# A nanobody against a histidine triad protein from Agitococcus

The binder covers a patch where one helix runs through a short loop into a strand, flanked by other loops and a second helix. This surface, on a histidine triad (HIT) family protein from Agitococcus, combines hydrophobic side chains and exposed backbone with several lysines and an aspartate. Every structure and binding outcome here is computed, and none is measured.

Target sequence: MPTIFEKIIAGQAPCHKIAETNLALAFLDIRPLSKGHTLVIPKRHSLDLLAIEQHDLFAVMDLAQQVAKRQMTVLAADGITVWQHNRKAGGQDVFHFHTHVIPRWNGKKLNRPAPLATQQELAALAQLLQF

Starting nanobody (VHH): EVQLVESGGGLVQAGGSLRLSCAASGRTSSINAVGWFRQAPGKERTFVARILLAIEDTYYADSVKGRFTISRDNAKNTVYLQMNSLKPEDTAIYYCAARSLERVLSTYQYWGQGTQVTVSS

Structure prediction before any mutation:
């Protein structure tokens, strides 16, 4: 079953890309918990951590590490939260493996609820963060 | 290397205002955030305010929120701290500090010498 992430990978839905490798794609979350909140996904569909093949998992986590380093340097983040949810009970809301990379700043809470970001905000952040 | 020089400190009566400046020189394109910290006599140095240079996001300690404003002038490589409604408890040495965008660190690597602010009652 195609998810919005399969459509983004196929170029059939827009996204604000941060980076792309052979096996993985990083793009901005449209409902960011913090400025620069990024999703990293495998290009091949895998449901969750239980299903993903090892080489796809390594590629996703390698790209997530690079995204986190860029958030630390470009956005002066004080820290990084990495989340990954599995199945409905684990909080998964899109059934395609995805890792959240969320920059954090001392004293600032996450946006909860996380409102929809404007296209202008996302475009500006992508321009700063892309690599 | 980045060099930071604070200026604008002095003696002011309670309720008054001062504007501190932090002039940066050297490899200024290599910094990603500037913060202000202060150290009162006999106390530890504490956070006051910071600005993230890429997105110009600001954040303030609760004790100064609404009274102090951090801003920058990109053309002059200078960050300002506008301090209004000053109180005697704002008396401290004020330091500016900067973080490097070339390092994956969450700490400030460059520090100025400090400028004295004294608020009399």
């Amino acid at each position: 079953m195609p998810t919005i992430f399969e459509k983004i990978i196929a170029g059939q839905a827009p996204c604000h890309k941060i980076a792309e490798t052979n096996l993985a794609l990083a793009f901005l979350d449209i409902r960011p918990l913090s400025k620069g909140h990024t999703l990293v996904i495998p290009k091949r569909h895998s449901l969750d951590l239980l299903a993903i093949e090892q080489h796809d998992l390594f590629a996703v986590m390698d790209l997530a590490q690079q995204v986190a380093k860029r958030q630390m340097t470009v956005l002066a983040a004080d820290g990084i939260t990495v989340w990954q949810h599995n199945r409905k009970a684990g909080g998964q809301d899109v059934f395609h493996f995805h890792t959240h990379v969320i920059p954090r700043w001392n004293g600032k809470k996450l946006n909860r609820p996380a409102p929809l970001a404007t296209q202008q905000e996302l475009a500006a952040l992508a321009q700063l963060l892309q690599f | 290397e980045v060099q930071l020089v604070e200026s604008g400190g002095g003696l002011v009566q309670a309720g008054g205002s001062l504007r501190l400046s932090c002039a940066a020189s050297g490899r200024t394109s290599s910094i990603n955030a500037v913060g202000w910290f202060r150290q009162a006599p006999g106390k530890e140095r504490t956070f006051v305010a910071r600005i993230l240079l890429a997105i110009e996001d600001t954040y303030y300690a609760d004790s100064v929120k609404g009274r102090f404003t951090i801003s920058r002038d990109n053309a002059k490589n200078t960050v300002y701290l506008q301090m209004n409604s000053l109180k005697p408890e704002d008396t401290a040495i004020y330091y500016c500090a900067a973080r490097s965008l070339e390092r994956v660190l969450s700490t400030y690597q460059y520090w100025g010498q400090g400028t004295q602010v004294t608020v009399s009652s």

Numbering is sequential along each chain and follows no antibody scheme. At the start, the binder's CDR1 meets target T73 and A76, its CDR2 faces target K35, W105, G107 and K108, and its CDR3 reaches target K69, M72 and A76 to D78.

## The charged contacts

Round 1 changes R to L at position 99 in CDR3, and scoring predicts much poorer binding than for the starting design. Binder R99 hydrogen-bonds to the backbone of target A76 and A77, rests against A76 and forms a salt bridge with D78. Leucine can supply neither the charge nor the hydrogen bonds, which may be why the variant has no reliable placement on the target.

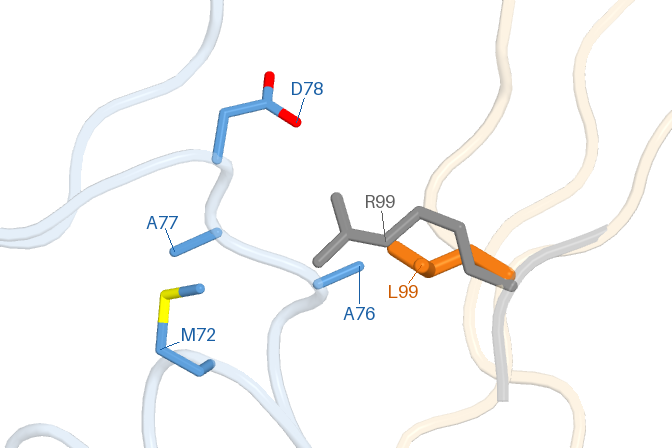
R to L at position 99, overlaid on the earlier pose near target M72 and A76 to D78, with the old side chain gray, the new one orange and target residues blue. The close-ups each come from a single predicted structure, whose polar contacts are dashed; some don't hold up in repeat predictions, and the text doesn't count them.

Round 2 combines I to T at position 55 with R to E at position 99. The complex is predicted to be far looser than with the starting design. Binder I55 originally lies against target K35, and the variant's own contacts are uncertain. Glutamate would bring a negative charge toward target D78, though the two edits cannot be judged separately.

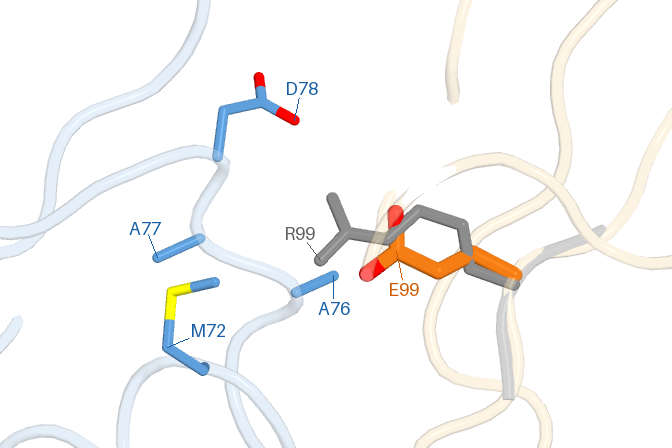
R to E at position 99, overlaid on the earlier pose near target M72 and A76 to D78.

Round 3 changes D to N at position 57 in CDR2, and the expected effect is much weaker binding. Binder D57 forms salt bridges with target K35 and K108. Asparagine is similar in size but neutral, and no dependable complex emerges, suggesting that the charge matters. The starting design stays in place.

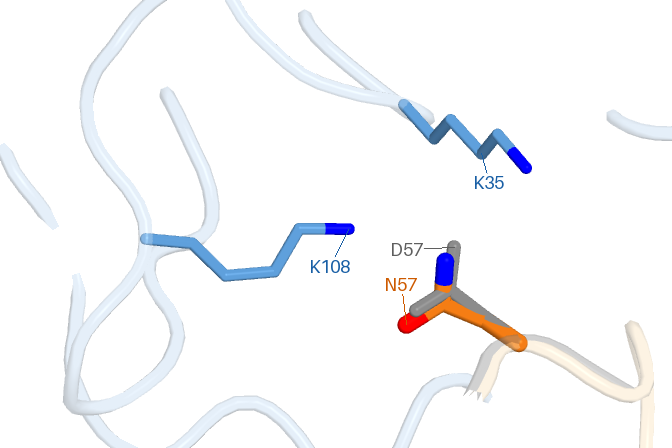
D to N at position 57, overlaid on the earlier pose beside target K35 and K108.

## The helix face and the patch around target W105

Round 4 pairs L to R at position 101 with V to T at position 104. Scoring predicts much better binding, and both edits carry forward. Binder L101 only grazes target T73, while R101 grazes T73 and V74. Binder T104 sits against target K69 and M72, as valine does. More polar side chains may suit this partly exposed helix face, but the contacts hardly explain so large a gain, and neither edit can claim it alone.

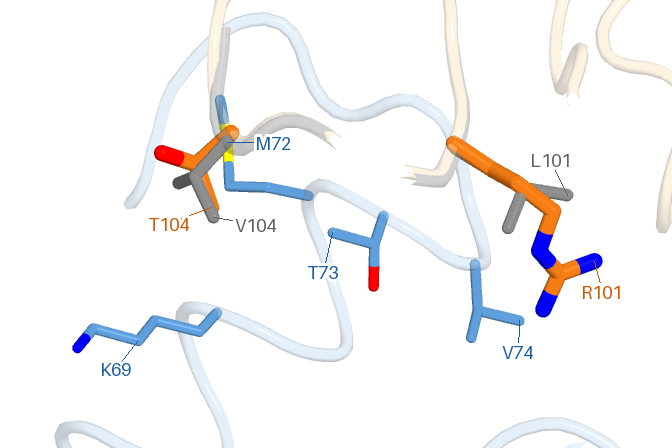
L to R at position 101 and V to T at position 104, with target K69, M72, T73 and V74.

Round 5 changes I to L at position 55. The modelled complex is tighter than with the best design so far, and the edit is kept. In the round 4 design, binder I55 only brushes target K35, L75, L125 and L128, whereas L55 settles against K35, L75 and W105. Leucine branches farther from the backbone, which plausibly puts the same hydrophobic bulk where this patch can use it.

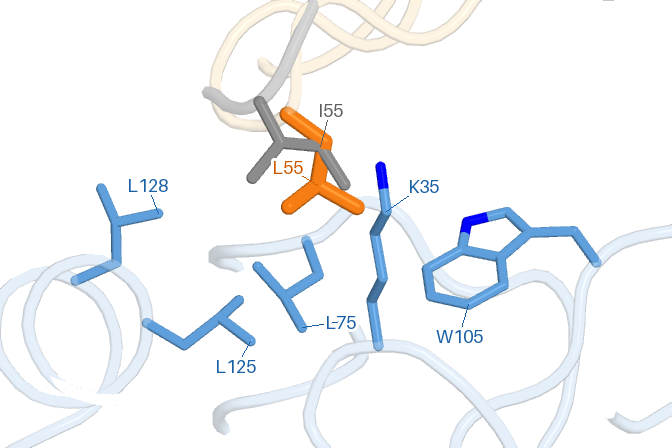
I to L at position 55, among target K35, L75, W105, L125 and L128.

Round 6 combines L to F at position 52 with S to V at position 106. Binding is expected to become much weaker. Before the edits, binder L52 leans on target W105 and binder S106 on target D78; afterward the binding geometry is unresolved. The ring may crowd the tryptophan, or valine may be a poor neighbor for a carboxylate.

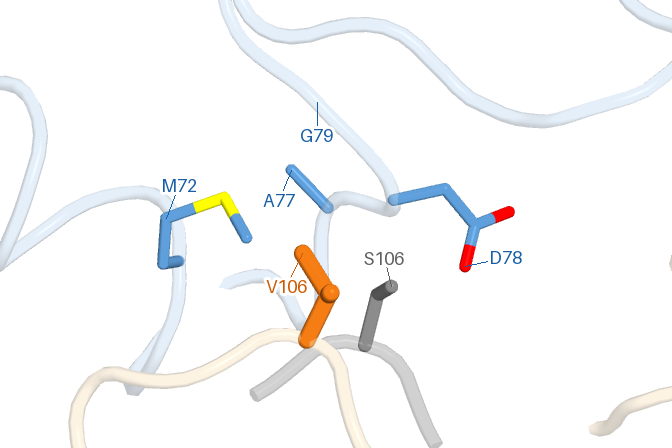
S to V at position 106, with target M72, A77, D78 and G79.

Round 7 changes L to K at position 52, and scoring predicts much poorer binding. Leucine offers target W105 a nonpolar surface, while the lysine variant cannot be placed with confidence. The cost of partly burying a charge is a plausible cause.

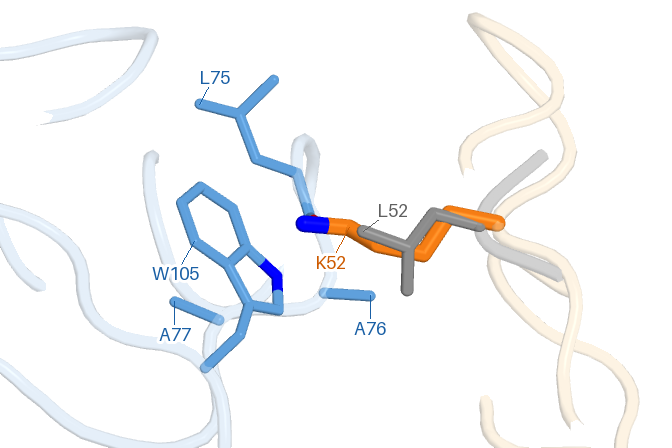
L to K at position 52, overlaid on the earlier pose near target L75, A76, A77 and W105.

## The rim of the interface

Round 8 changes R to T at position 103. The complex is predicted to be tighter than with the best design so far, so T103 joins L55, R101 and T104. Both the old and new residues only skim target T73, but binder R101 now rests fully against it. Removing a long, positive neighbor may let R101 settle, which would make the benefit indirect.

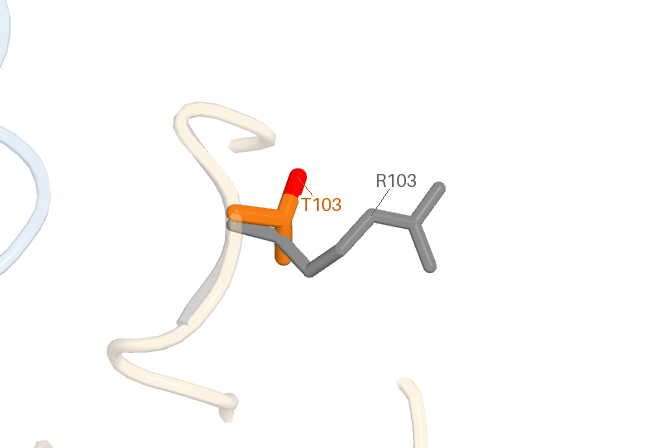
R to T at position 103, with no target residue near enough to draw.

Round 9 changes A to M at position 54. Predicted binding is about the same, and alanine stays. Binder A54 already contacts target L128, and methionine keeps that contact while reaching target V74. The added surface may only just repay the cost of ordering a flexible side chain.

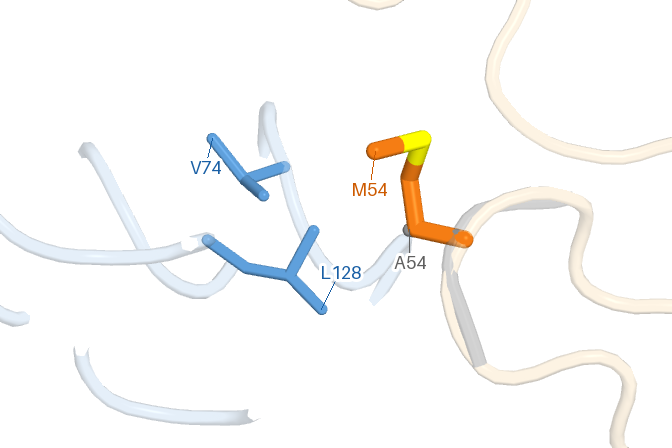
A to M at position 54, with target V74 and L128.

## The CDR2 face and its CDR3 neighbors

Round 10 changes L to S at position 52, and scoring predicts poorer binding than for the best design so far, from round 8. Serine gives up target W105 and makes only glancing contact with L75 and A76. Elsewhere, binder R50 leaves the like charge of target K108 to pair with D78, binder D57 gains a salt bridge to target K35, and binder Y59 meets target N106. These gains apparently do not replace the hydrophobic contact.

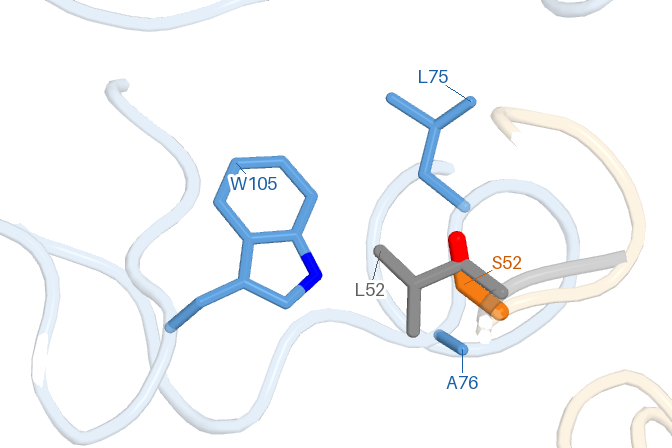
L to S at position 52, with target L75, A76 and W105.

Round 11 combines L to W at position 52 with T to V at position 104. The computed complex is looser than with the best design so far. Binder W52 keeps target W105, adds A76 and K108, and hydrogen-bonds to the A76 backbone, while binder V104 keeps target K69 and M72. The backbone of binder T58 also gains a hydrogen bond to target K108. However, binder N32 loses its hydrogen bond to target M72, and binder A54 loses target L128. The large ring may shift the binder, although the return to valine could also contribute.

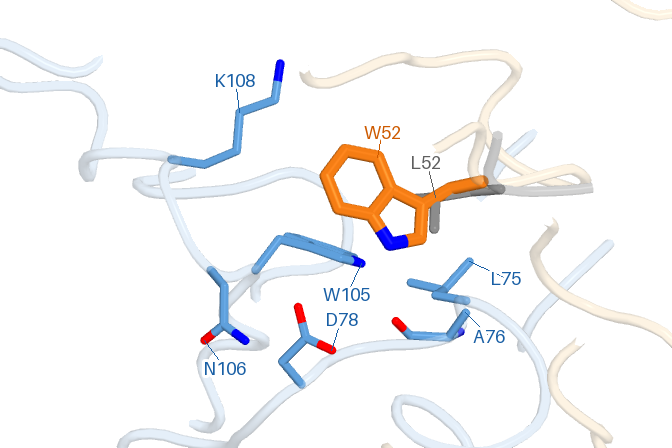
L to W at position 52, with target L75, A76, D78, W105, N106 and K108.

Round 12 pairs D to N at position 57 with S to G at position 106, and the expected effect is much weaker binding. In the best design so far, binder D57 pairs with target K108 and binder S106 touches target D78. The variant has no trustworthy pose. The asparagine edit has a similar effect alone in round 3, so little can be inferred about glycine.

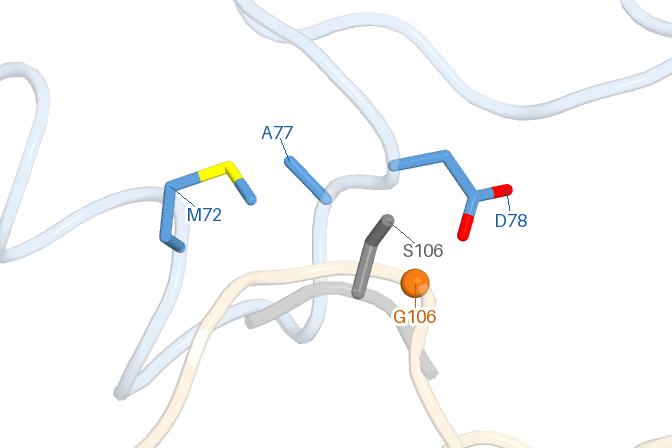
S to G at position 106, overlaid on the earlier pose near target M72, A77 and D78.

Round 13 combines L to M at position 52 with T to S at position 103. Scoring predicts much poorer binding. Binder M52 still lies on target W105, and binder S103, like threonine, scarcely reaches target T73. Binder R50 even trades its closeness to target K108 for a salt bridge with D78 and a hydrogen bond to the N106 backbone. The contacts do not explain this loss.

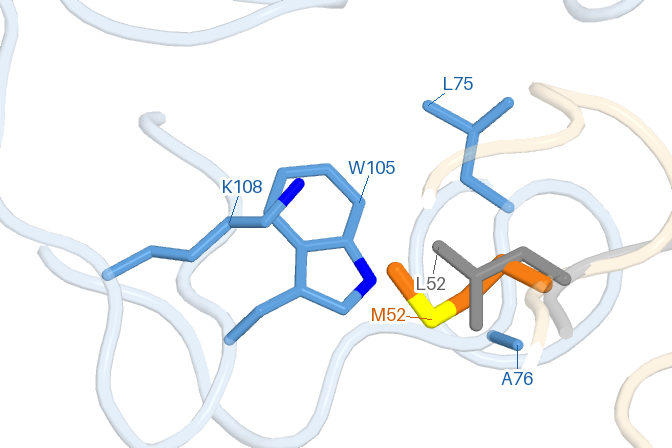
L to M at position 52, with target L75, A76, W105 and K108.

Round 14 pairs Y to V at position 59 with R to L at position 99. The complex is predicted to be far looser than with the best design so far, and its arrangement is uncertain. Binder Y59 covers target G107 and K108, which valine may be too short to do. Losing the arginine's bonds to target A76, A77 and D78 could be enough by itself, as round 1 suggests.

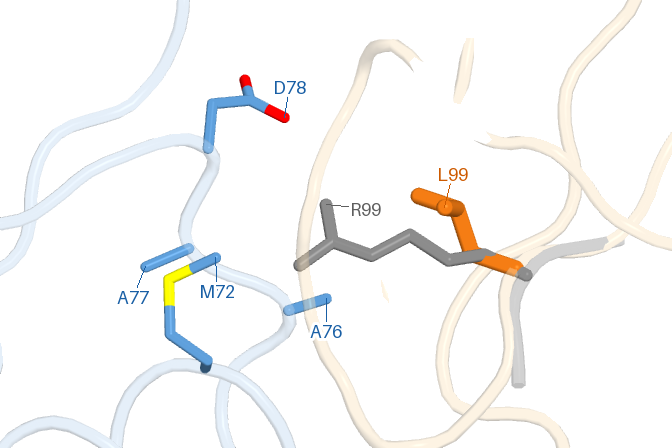
R to L at position 99 in the double variant, overlaid on the earlier pose near target M72 and A76 to D78.

Round 15 combines R to F at position 50 with R to W at position 101. Binding is expected to become much weaker. Binder F50 removes the positive charge near target K108 and contacts A76 and W105, while binder W101 has less contact with target T73 than arginine does. Binder L52 moves from target W105 to L75, and binder N32 loses target M72 and A76, although binder L55 and D57 gain contacts. The ring at position 50 may displace useful packing, but its effect cannot be separated from the loss of R101.

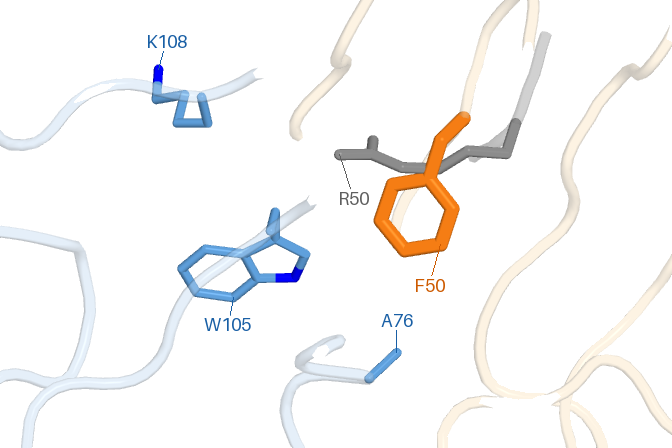
R to F at position 50, with target A76, W105 and K108.

## The target segment from L75 to D78

Round 16 changes L to R at position 55, and scoring predicts much poorer binding. Leucine nestles among target K35, L75 and W105, whereas the arginine variant finds no convincing fit. A long, positive side chain probably suits neither the hydrophobic patch nor the adjacent lysine.

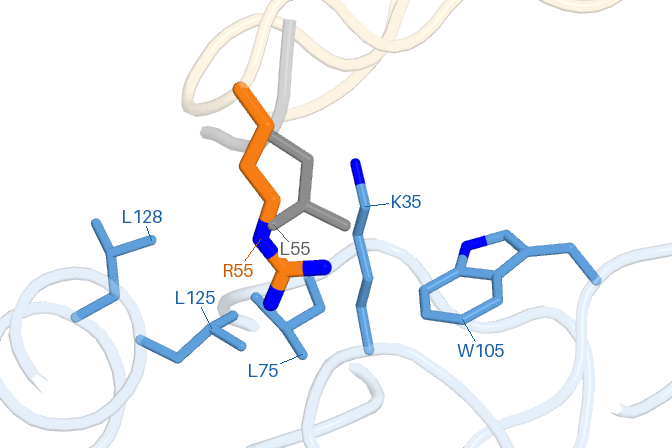
L to R at position 55, overlaid on the earlier pose among target K35, L75, W105, L125 and L128.

Round 17 pairs L to M at position 55 with R to S at position 99. The modelled complex is far looser than with the best design so far, and too uncertain to yield contacts. Methionine could in principle preserve leucine's hydrophobic packing, but serine lacks the reach and charge that arginine brings to target A76 to D78. Earlier rounds point to position 99, leaving methionine unjudged.

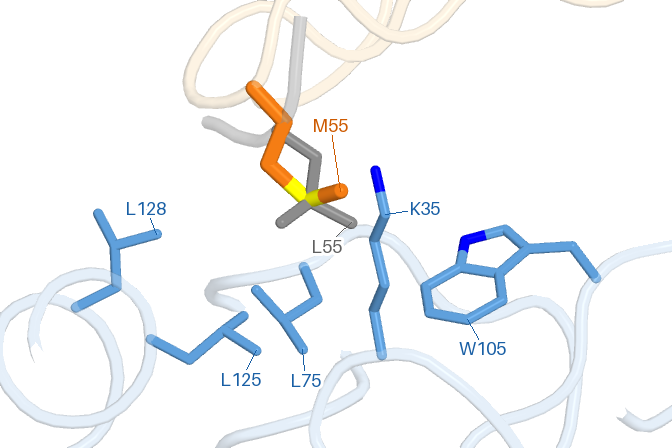
L to M at position 55, overlaid on the earlier pose among target K35, L75, W105, L125 and L128.

Round 18 changes R to W at position 99, and the expected effect is much weaker binding. No well-defined binding mode appears. Tryptophan is large and can donate a hydrogen bond, but it cannot form a salt bridge with target D78 and is unlikely to match arginine's hold on the A76 and A77 backbone. Bulk seems to be no substitute.

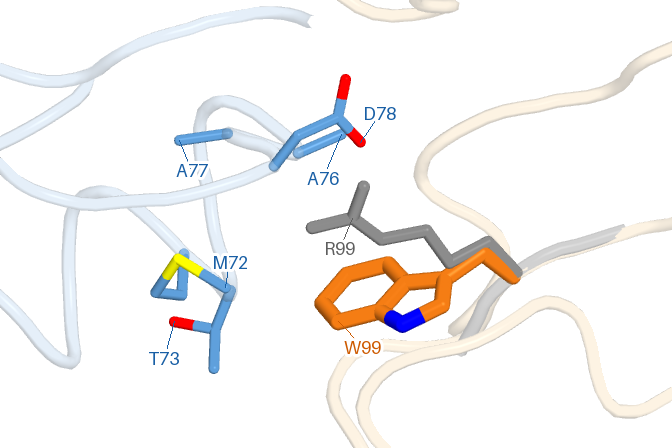
R to W at position 99, overlaid on the earlier pose near target M72, T73 and A76 to D78.

## The whole interface

The best design overall comes from round 8. It carries I to L at position 55, L to R at position 101, R to T at position 103 and V to T at position 104. Its interface is modelled with confidence, and its predicted binding is far better than that of the starting design.

Final sequence: EVQLVESGGGLVQAGGSLRLSCAASGRTSSINAVGWFRQAPGKERTFVARILLALEDTYYADSVKGRFTISRDNAKNTVYLQMNSLKPEDTAIYYCAARSRETTLSTYQYWGQGTQVTVSS

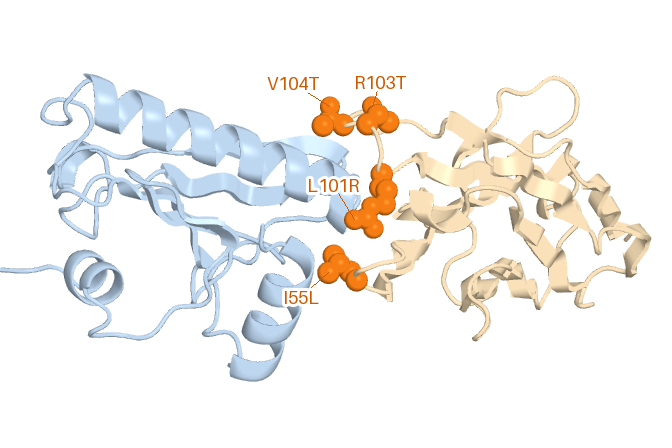
The whole final complex, with the target pale blue, the binder pale orange and the side chains that differ from the start as orange spheres.

The predictions favor two charged anchors on the binder: arginine at position 99 for target D78 and the neighboring backbone, and aspartate at position 57 for target K108. They also favor leucine at positions 52 and 55, which together cover target W105, L75 and K35. Along the target helix, the preferred combination is binder R101, T103 and T104. Binder N32, Y59 and S106 add contacts whose individual worth is untested, and alanine suffices at position 54.

The predictions disfavor replacing binder R99, neutralizing D57, putting a positive charge at position 52 or 55, and shrinking L52 to serine. Larger or more flexible residues at position 52 also fare poorly, though they appear only alongside other edits. On this surface, matched charges and well-fitted hydrophobic side chains appear to matter more than additional contacts.